Substitutions in a nanobody against an anti-sigma factor antagonist

Target, the anti-sigma factor antagonist: MSLTKSISADAATLTIHIKGKFDFNLVQSFRQAYAQIDKSITKVIIDLRETDYMDSSALGMLLNMQKSIDTQVNKFEISNCQPQLKKILQISRFDKKFDIN

Starting nanobody: QVQLQESGGGLVQAGSSLRLACAATGSIDENTALGWYRQAPGKQRGMVAIISYDGDAAYADSVKGRFTISRDNAKNTVYLQMNSLKPEDTATYYCHAIRVILDDDEADLFQYWGQGTQVTVSS

The predicted pose of the binder on its target:
């Protein structure tokens, strides 16, 4: 599966795992991952450990998520990305709203 | 609004070099990254390189070490120097601009595309 999700033991963190290409083909799955999050969720992590490609459509999807749930979620993180993907995020100034680890 | 116009494409033999240029008109600021995408027939459009206003660049693995992106902010122009060209580099190359505004109260993304310039690399 190219997109999966998990909830932390304390129920406060939603992690979305992306495998392969993070592009427009994931738009429905990505939207559904955060569409009806439990009210206990205050942090979202996008885990890119298995992501080998990202483009401008993925950047738009990240912004749409942030705008959709920012009244409840106060910490957004992008984690485990390959160095080239990390540069794309930094070049696009996503570190202003997302902690990039 | 931003308008993008590519130039410099052509037909070359494998091992040759080409330099693409893209002139941007309109509002380019420090939040605007410029870049190049390419699309071969029957394939999805893929990122080739992106460069920040300050000159920080990222490349697709397939072109790393062979292609160099640069920008001239005074001329609002982005360049792609393509060395050691291979037949698999054959594609339409598109200039791309992405402007991301991230404030406490606002998160906006704007993107713009050129019409493309053809690069064909024969063996």
């Amino acid at each position: 599966m190219s997109l999966t999700k998990s909830i932390s033991a304390d129920a406060a963190t939603l992690t979305i795992h992306i495998k392969g290409k993070f592009d427009f083909n994931l738009v429905q799955s990505f939207r559904q991952a955060y569409a009806q999050i439990d009210k206990s969720i205050t942090k979202v992590i996008i885990d890119l450990r298995e992501t080998d490609y990202m483009d401008s459509s993925a950047l738009g999807m990240l912004l749409n998520m942030q705008k959709s749930i920012d009244t409840q979620v106060n910490k957004f993180e992008i984690s485990n990305c390959q160095p080239q993907l990390k540069k794309i995020l930094q070049i696009s100034r996503f570190d202003k709203k997302f902690d990039i680890n | 609004q931003v308008q993008l116009q590519e130039s410099g494409g052509g037909l070359v033999q494998a091992g040759s070099s080409l330099r693409l240029a893209c002139a941007a008109t309109g509002s380019i600021d420090e939040n605007t990254a410029l870049g190049w995408y390419r699309q071969a027939p029957g394939k999805q459009r893929g990122m080739v390189a992106i460069i920040s206003y300050d000159g920080d660049a990222a490349y697709a693995d397939s072109v790393k070490g062979r292609f160099t992106i640069s920008r001239d902010n005074a001329k609002n122009t982005v360049y792609l120097q393509m060395n050691s060209l291979k037949p698999e580099d054959t594609a339409t190359y598109y200039c791309h601009a992405i402007r991301v505004i991230l404030d406490d109260d606002e998160a906006d993304l704007f993107q713009y595309w050129g019409q493309g310039t053809q690069v064909t690399v024969s063996s």

The site is mostly helical, with hydrophobic target residues (L59, L63, I88, I91, F94) among polar and charged ones (D55, S56, K67, Q84, K87, R93, K96, K97). The binder's CDR2 lies along target Q84, K87 and I91, its CDR3 reaches from S56 to K97, and its framework meets D55, S56 and I88.

Every structure and binding outcome here comes from computation, not experiment. Numbering is sequential along each chain, with no antibody scheme. Substitutions are always in the binder, and each design is made from and compared with the reference, the best design so far.

Is I51W, in CDR2, likely to hurt the interaction with the target?

Result: Yes, the predicted loss is large. Binder I51 only grazes target I91, yet with tryptophan the complex cannot be modelled reliably. Such a bulky ring may distort CDR2 and displace the neighboring residues that touch the target.

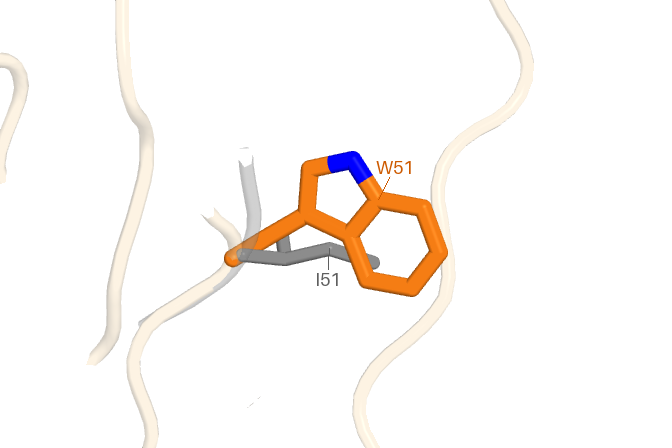
I51W overlaid on the reference pose, with the old side chain gray, the new one orange and no target residue (blue in these close-ups) near enough to be drawn. Each close-up shows one of several predicted models, with close polar atoms joined by dashes; the description keeps to bonds found in a majority of the models.

Would T32I, in CDR1, tighten or loosen the grip on the target?

Result: Tighten it, by prediction. Neither threonine nor isoleucine makes a lasting target contact, and the salt bridge from binder D108 to target K67 is lost, so the contacts do not explain the gain. T32I enters the reference.

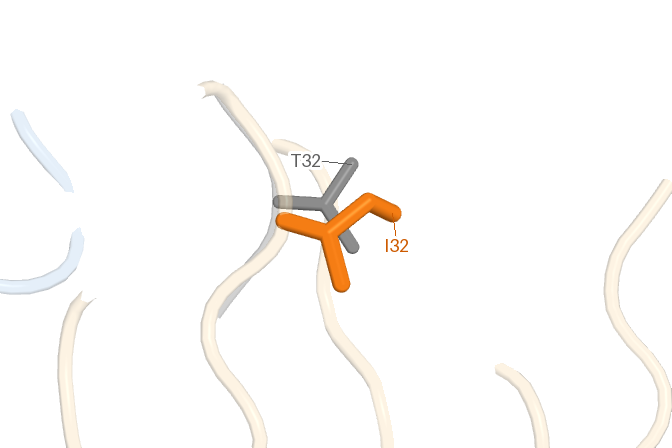
T32I, with no target residue near enough to be drawn.

Imagine a binder that differs from the reference only by S52Y and A57W, both in CDR2. How would its affinity compare?

Result: Much lower predicted affinity. In the reference, binder S52 rests against target I91, and A57 lightly touches Q84, K87 and I91. The variant has no dependable bound structure. The aromatic rings may crowd this helix, though neither can be blamed separately.

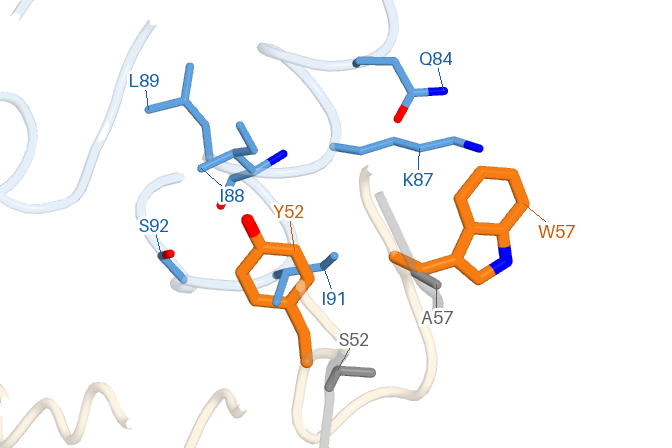
S52Y and A57W overlaid on the reference pose, with target Q84, K87, I88 and I91.

Is A58L, also in CDR2, a gain or a loss for binding?

Result: Seemingly a large loss in predicted binding. The methyl group of binder A58 sits against target K87, and leucine leaves the binding mode uncertain. There is probably too little room for a longer, branched side chain.

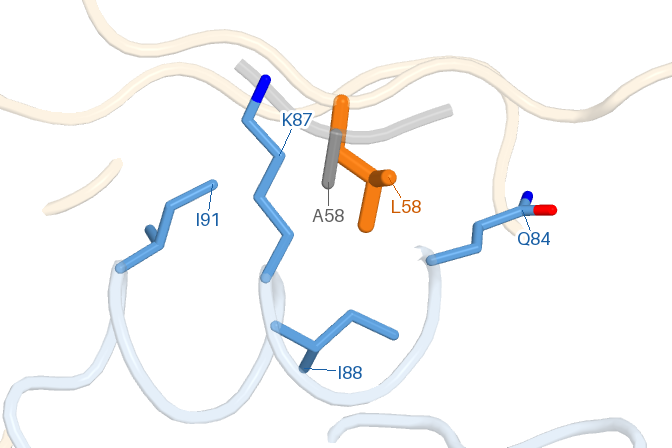
A58L beside target Q84, K87, I88 and I91.

Is S52R likely to hurt the interaction?

Result: Yes, it is expected to hurt badly. Serine fits against target I91, whereas arginine yields no trustworthy complex. A long, charged side chain is a poor partner for isoleucine, and target R93 nearby could repel it. Since the design containing tyrosine here also fares badly, size may be the shared problem.

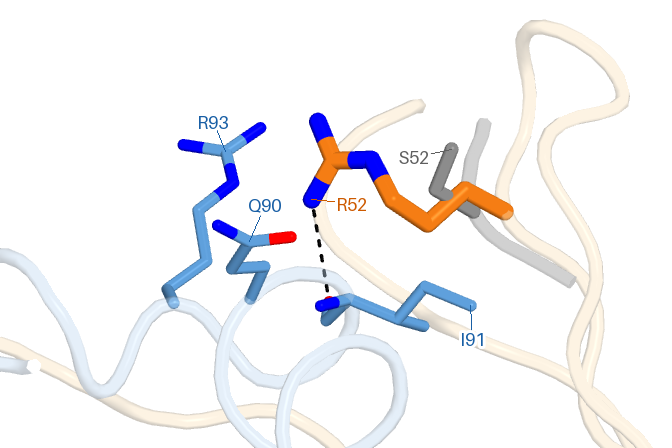
S52R beside target Q90, I91 and R93.

Would L102R, in CDR3, tighten or loosen the grip?

Result: Loosen it greatly, as modelled. Binder L102 nestles against target L63, F94, K96 and K97, while arginine merely brushes K97. Binder D103 also loses its backbone hydrogen bond to K97, and A107 its backbone hydrogen bond and packing with K67. Leucine can cover both hydrophobic residues and the carbon stems of lysines; arginine brings like charge to those lysines and probably unseats the loop.

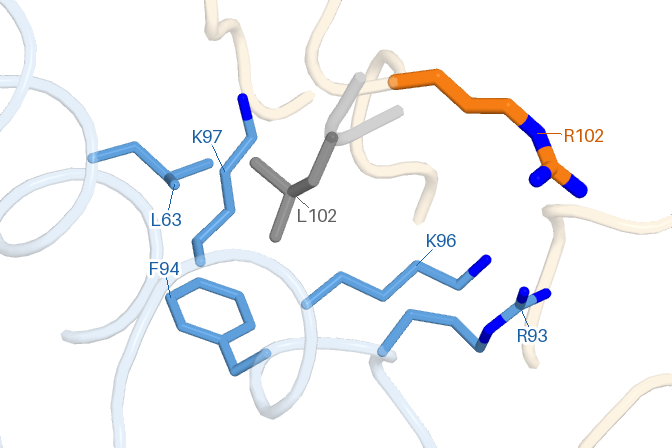
L102R among target L63, R93, F94, K96 and K97.

Suppose the only difference is L102V. How would affinity compare?

Result: Lower predicted affinity than the reference. Valine keeps the packing with target K96 and K97 but loses L63 and F94. Binder A107 also stops packing against K67, although the D108 salt bridge to K67 returns. Being hydrophobic appears insufficient here, as the side chain also needs leucine's reach.

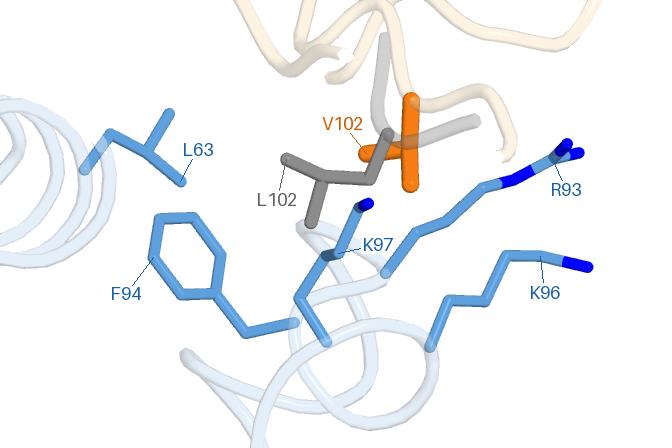
L102V among target L63, R93, F94, K96 and K97.

Is I98A, in CDR3, a gain or a loss?

Result: A large computed loss. Binder I98 makes only light contact with target S56 and L59, but with alanine no convincing complex emerges. The larger side chain may fill space beside L59 or support CDR3, which a methyl group cannot do.

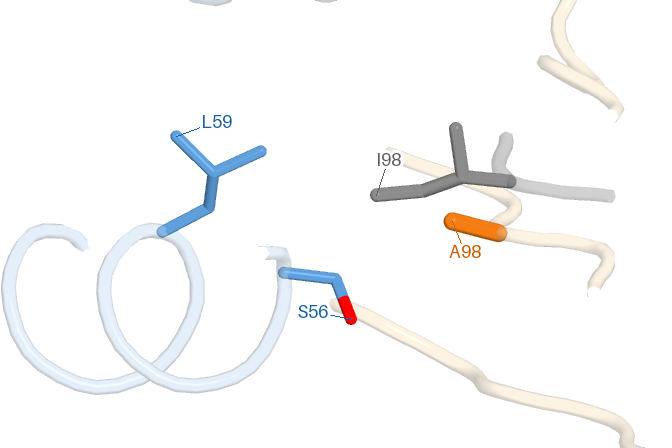
I98A near target S56 and L59.

Are D108E and Q111N, made together in CDR3, likely to hurt the interaction?

Result: No, they are predicted to help. Binder D108 only skims target L63 and K67, while E108 forms a salt bridge with K67, plausibly because its extra methylene carries the charge closer. Binder Q111 hydrogen-bonds to and packs against target S56, which the shorter N111 hardly touches. Binder A58 also eases off K87. The salt bridge is a tempting explanation, but the credit belongs to the pair, and both join T32I in the reference.

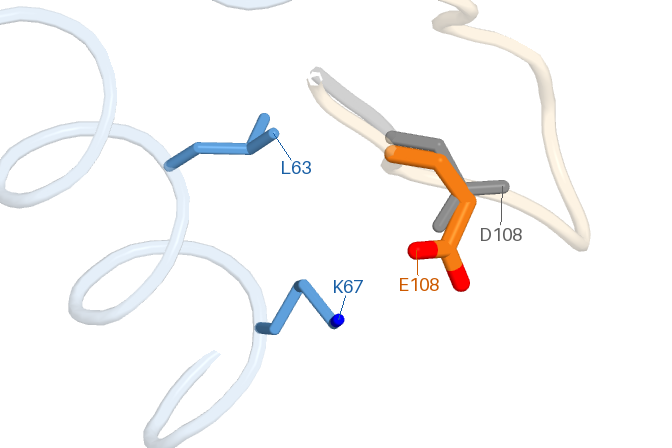
D108E beside target L63 and K67.

Would N31R in CDR1, together with A58V, tighten or loosen the grip?

Result: The prediction is a much looser grip. Binder residue 31 just grazes target R93 either way, though arginine adds a like charge. V58 presses against target Q84, K87 and I88, which alanine now touches only lightly, but framework M47 loses its packing with I88. Valine may gain contact at a neighbor's expense, although its effect cannot be separated from that of N31R.

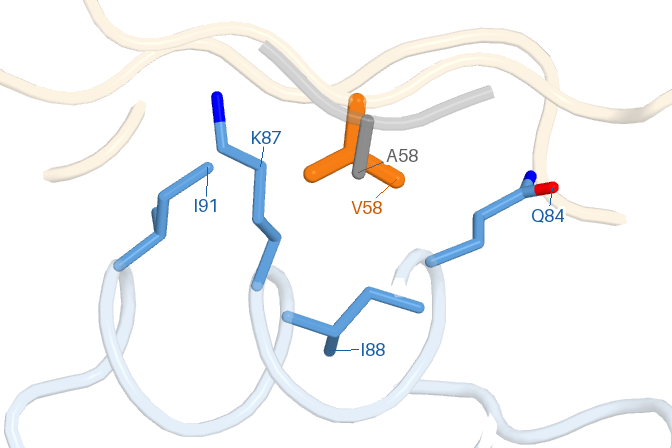
A58V beside target Q84, K87, I88 and I91.

Picture the reference with only A107D, in CDR3. How would its affinity compare?

Result: Lower, by computation. Aspartate keeps the backbone hydrogen bond to target K67, but trades alanine's packing against K67 for packing and a salt bridge with K97. The new charge pair may not repay the lost packing and the cost of stripping water from a carboxylate.

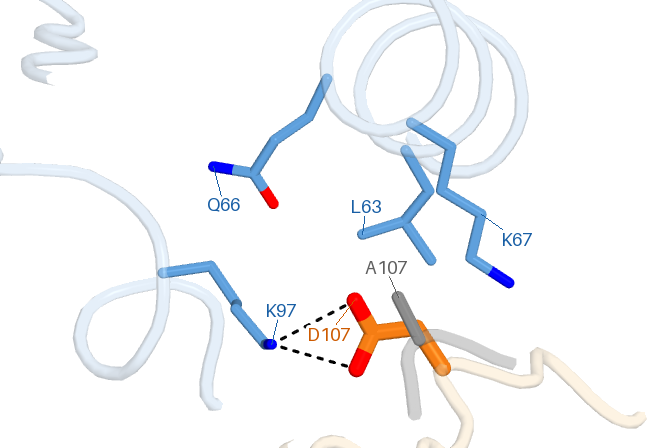
A107D among target L63, Q66, K67 and K97.

Is the combination of D56S, in CDR2, and L102I a gain or a loss?

Result: Seemingly a large loss in modelled binding. In the reference, binder D56 brushes target I91 and L102 lies against L63, K96 and K97. The variant finds no well-defined placement. Isoleucine branches near the backbone, like valine, and may fit poorly, but the loss of the aspartate could matter too.

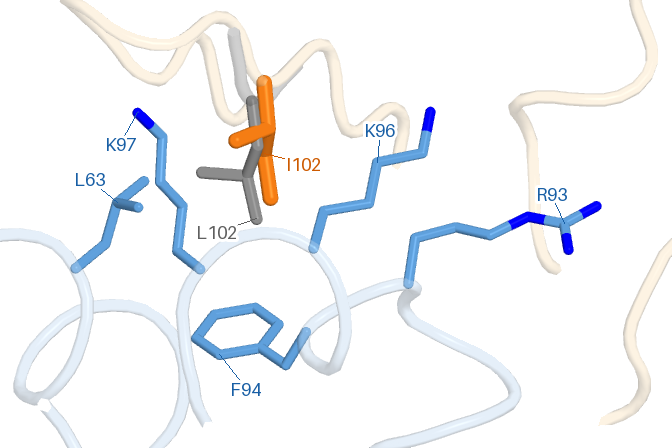
L102I overlaid on the reference pose, with target L63, F94, K96 and K97.

Are D56E and A58G together likely to hurt the interaction?

Result: Yes, severely, according to the prediction. Binder D56 lightly touches target I91, and A58 skims Q84, K87, I88 and I91. With both replaced, the bound arrangement is uncertain. Glutamate keeps the charge but adds length, while glycine removes a methyl group and frees the backbone; either could unsettle CDR2.

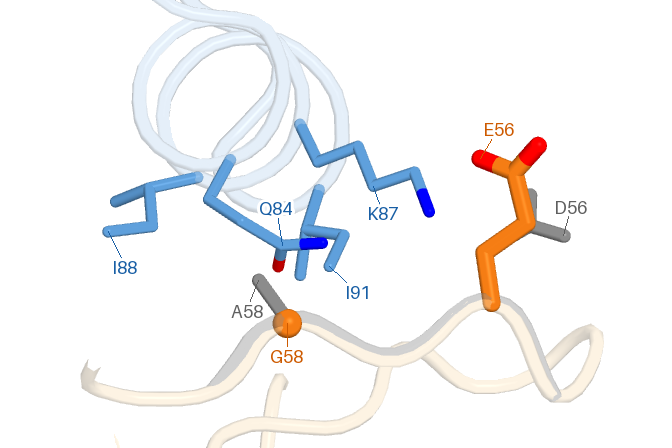
D56E and A58G overlaid on the reference pose, with target Q84, K87, I88 and I91.

Would I51R tighten or loosen the grip?

Result: It is expected to loosen it. Arginine grazes target I91 just as isoleucine does. Binder D56 even gains packing with I91, and D104 a backbone hydrogen bond to K97, so the contacts do not account for the loss. Taken with I51W, this suggests that isoleucine supports the binder's own structure.

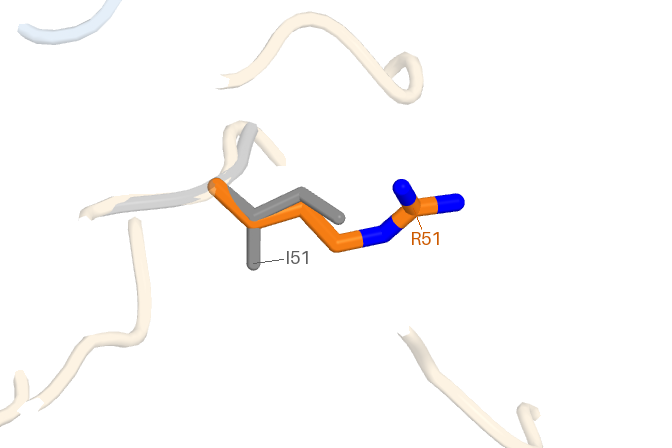
I51R, with no target residue near enough to be drawn.

Imagine a version differing only by I98V. How would its affinity compare?

Result: Lower predicted affinity. Valine is one carbon shorter and loses isoleucine's light contact with target S56 and L59. The loss is milder than with alanine, consistent with a position that suffers more as its side chain shrinks.

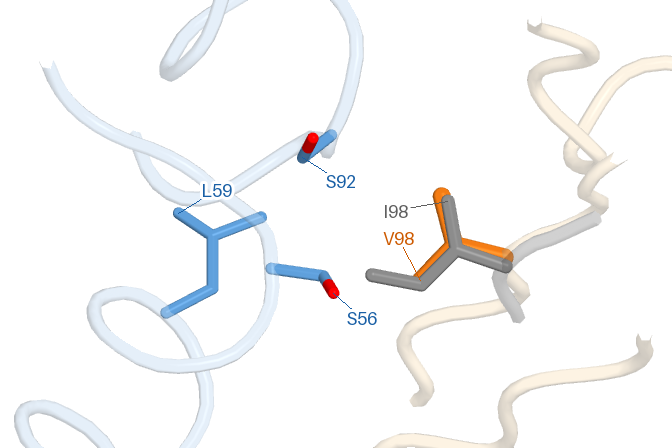
I98V near target S56, L59 and S92.

Is A107S a gain or a loss?

Result: Seemingly neither; predicted binding is about the same. Serine retains the packing and backbone hydrogen bond with target K67, and adds packing against L63 and a hydrogen bond to Q66. Binder L102, however, loses L63, so the changes may cancel. The reference keeps alanine.

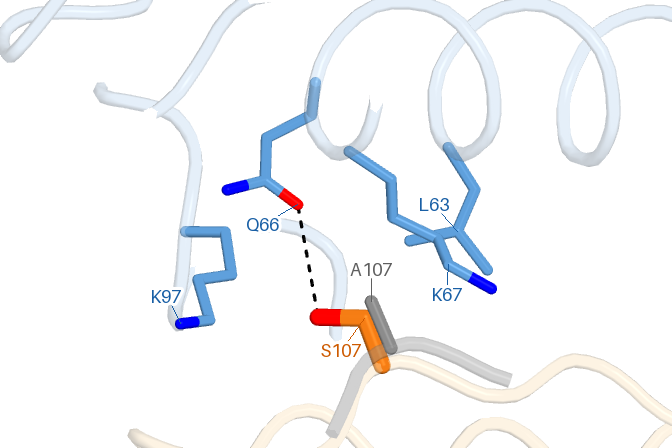
A107S among target L63, Q66, K67 and K97.

Is A57V likely to hurt the interaction?

Result: Yes, the modelled interaction weakens. Alanine lightly touches target Q84, K87 and I91, whereas valine brushes only K87 and I91. The extra bulk brings no firmer packing and, as the design containing A57W also suggests, may be hard for CDR2 to accommodate.

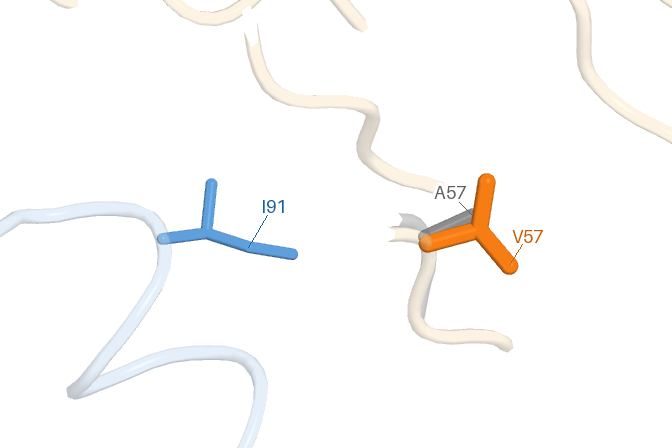
A57V near target I91.

Would N31S, together with D104V in CDR3, tighten or loosen the grip?

Result: Loosen it sharply, by prediction. Binder N31 and D104 make only glancing contact with target R93 and K97, respectively, yet the variant cannot be placed reliably on the target. Removing a negative charge near the lysines or altering either loop's shape could be responsible; the pair does not reveal which.

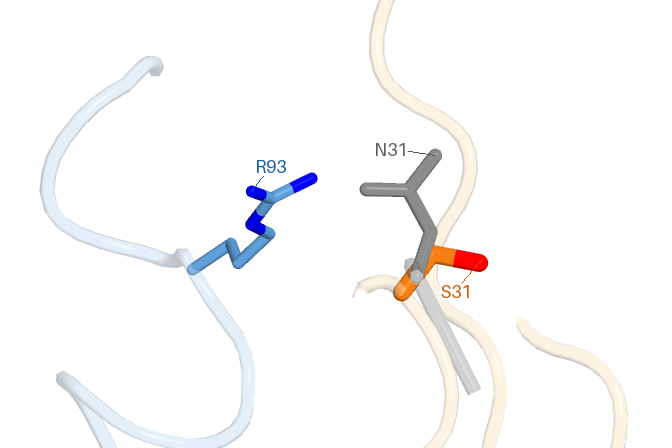
N31S near target R93.

Suppose the only difference is I98L. How would affinity compare?

Result: Higher predicted affinity than the reference. Leucine keeps the light contact with target S56 and L59 and also reaches S92, while binder A58 regains its packing against K87. Leucine matches isoleucine in size but branches farther out, which may suit this space better. I98L is carried forward.

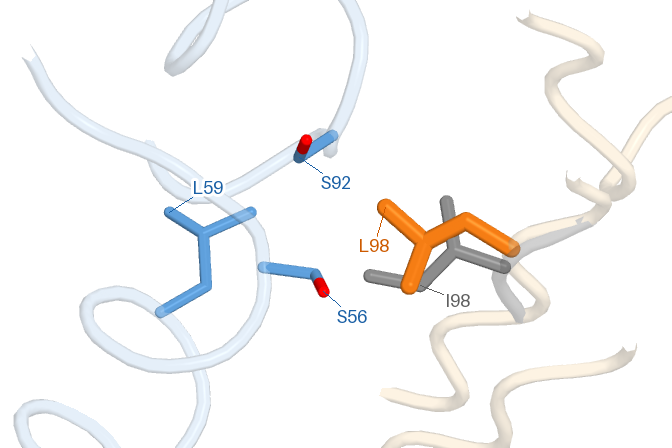
I98L near target S56, L59 and S92.

The best design overall carries T32I, I98L, D108E and Q111N. Its predicted binding is far better than that of the starting nanobody, and its interface is modelled with confidence.

Final nanobody: QVQLQESGGGLVQAGSSLRLACAATGSIDENIALGWYRQAPGKQRGMVAIISYDGDAAYADSVKGRFTISRDNAKNTVYLQMNSLKPEDTATYYCHALRVILDDDEAELFNYWGQGTQVTVSS

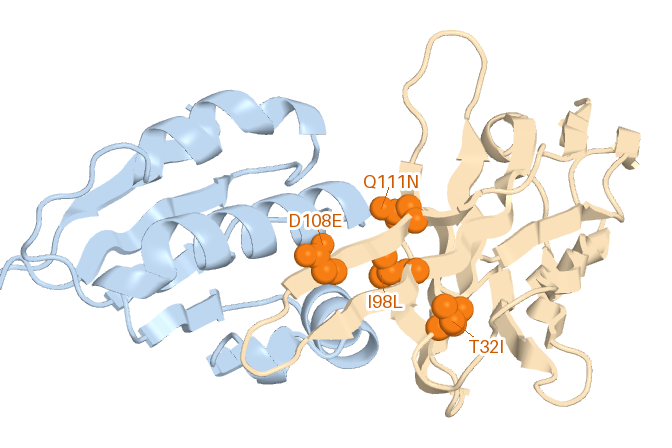
The final complex, with the target pale blue, the binder pale orange and the side chains that differ from the start as orange spheres.

In CDR3, the predictions favor hydrophobic side chains with enough reach. Binder L102 covers target L63, F94, K96 and K97, and leucine also does best of the residues tried at 98. A small, uncharged alanine or serine suits 107, beside K67. E108 forms a salt bridge with K67 and N111 hydrogen-bonds to S56 in the final model, though they are tested only together. Isoleucine is favored over threonine at 32 in CDR1, for no reason evident at the interface.

Along the target helix from Q84 to I91, the predictions favor leaving CDR2 as it is, with I51, D56 and the small S52, A57 and A58. Several untested binder residues complete the modelled interface: I50 against target I91, L109 against L59 and L63, Y37 at D55 and S56, M47 at Y53 and I88, and backbone hydrogen bonds from Y59 to Q84 and D103 to K97.

The predictions argue against added bulk in CDR2, shorter side chains at 98 or 102, arginine at 51, 52 or 102, and aspartate at 107. A new contact does not by itself improve predicted binding, and even a residue that hardly touches the target can be costly to replace.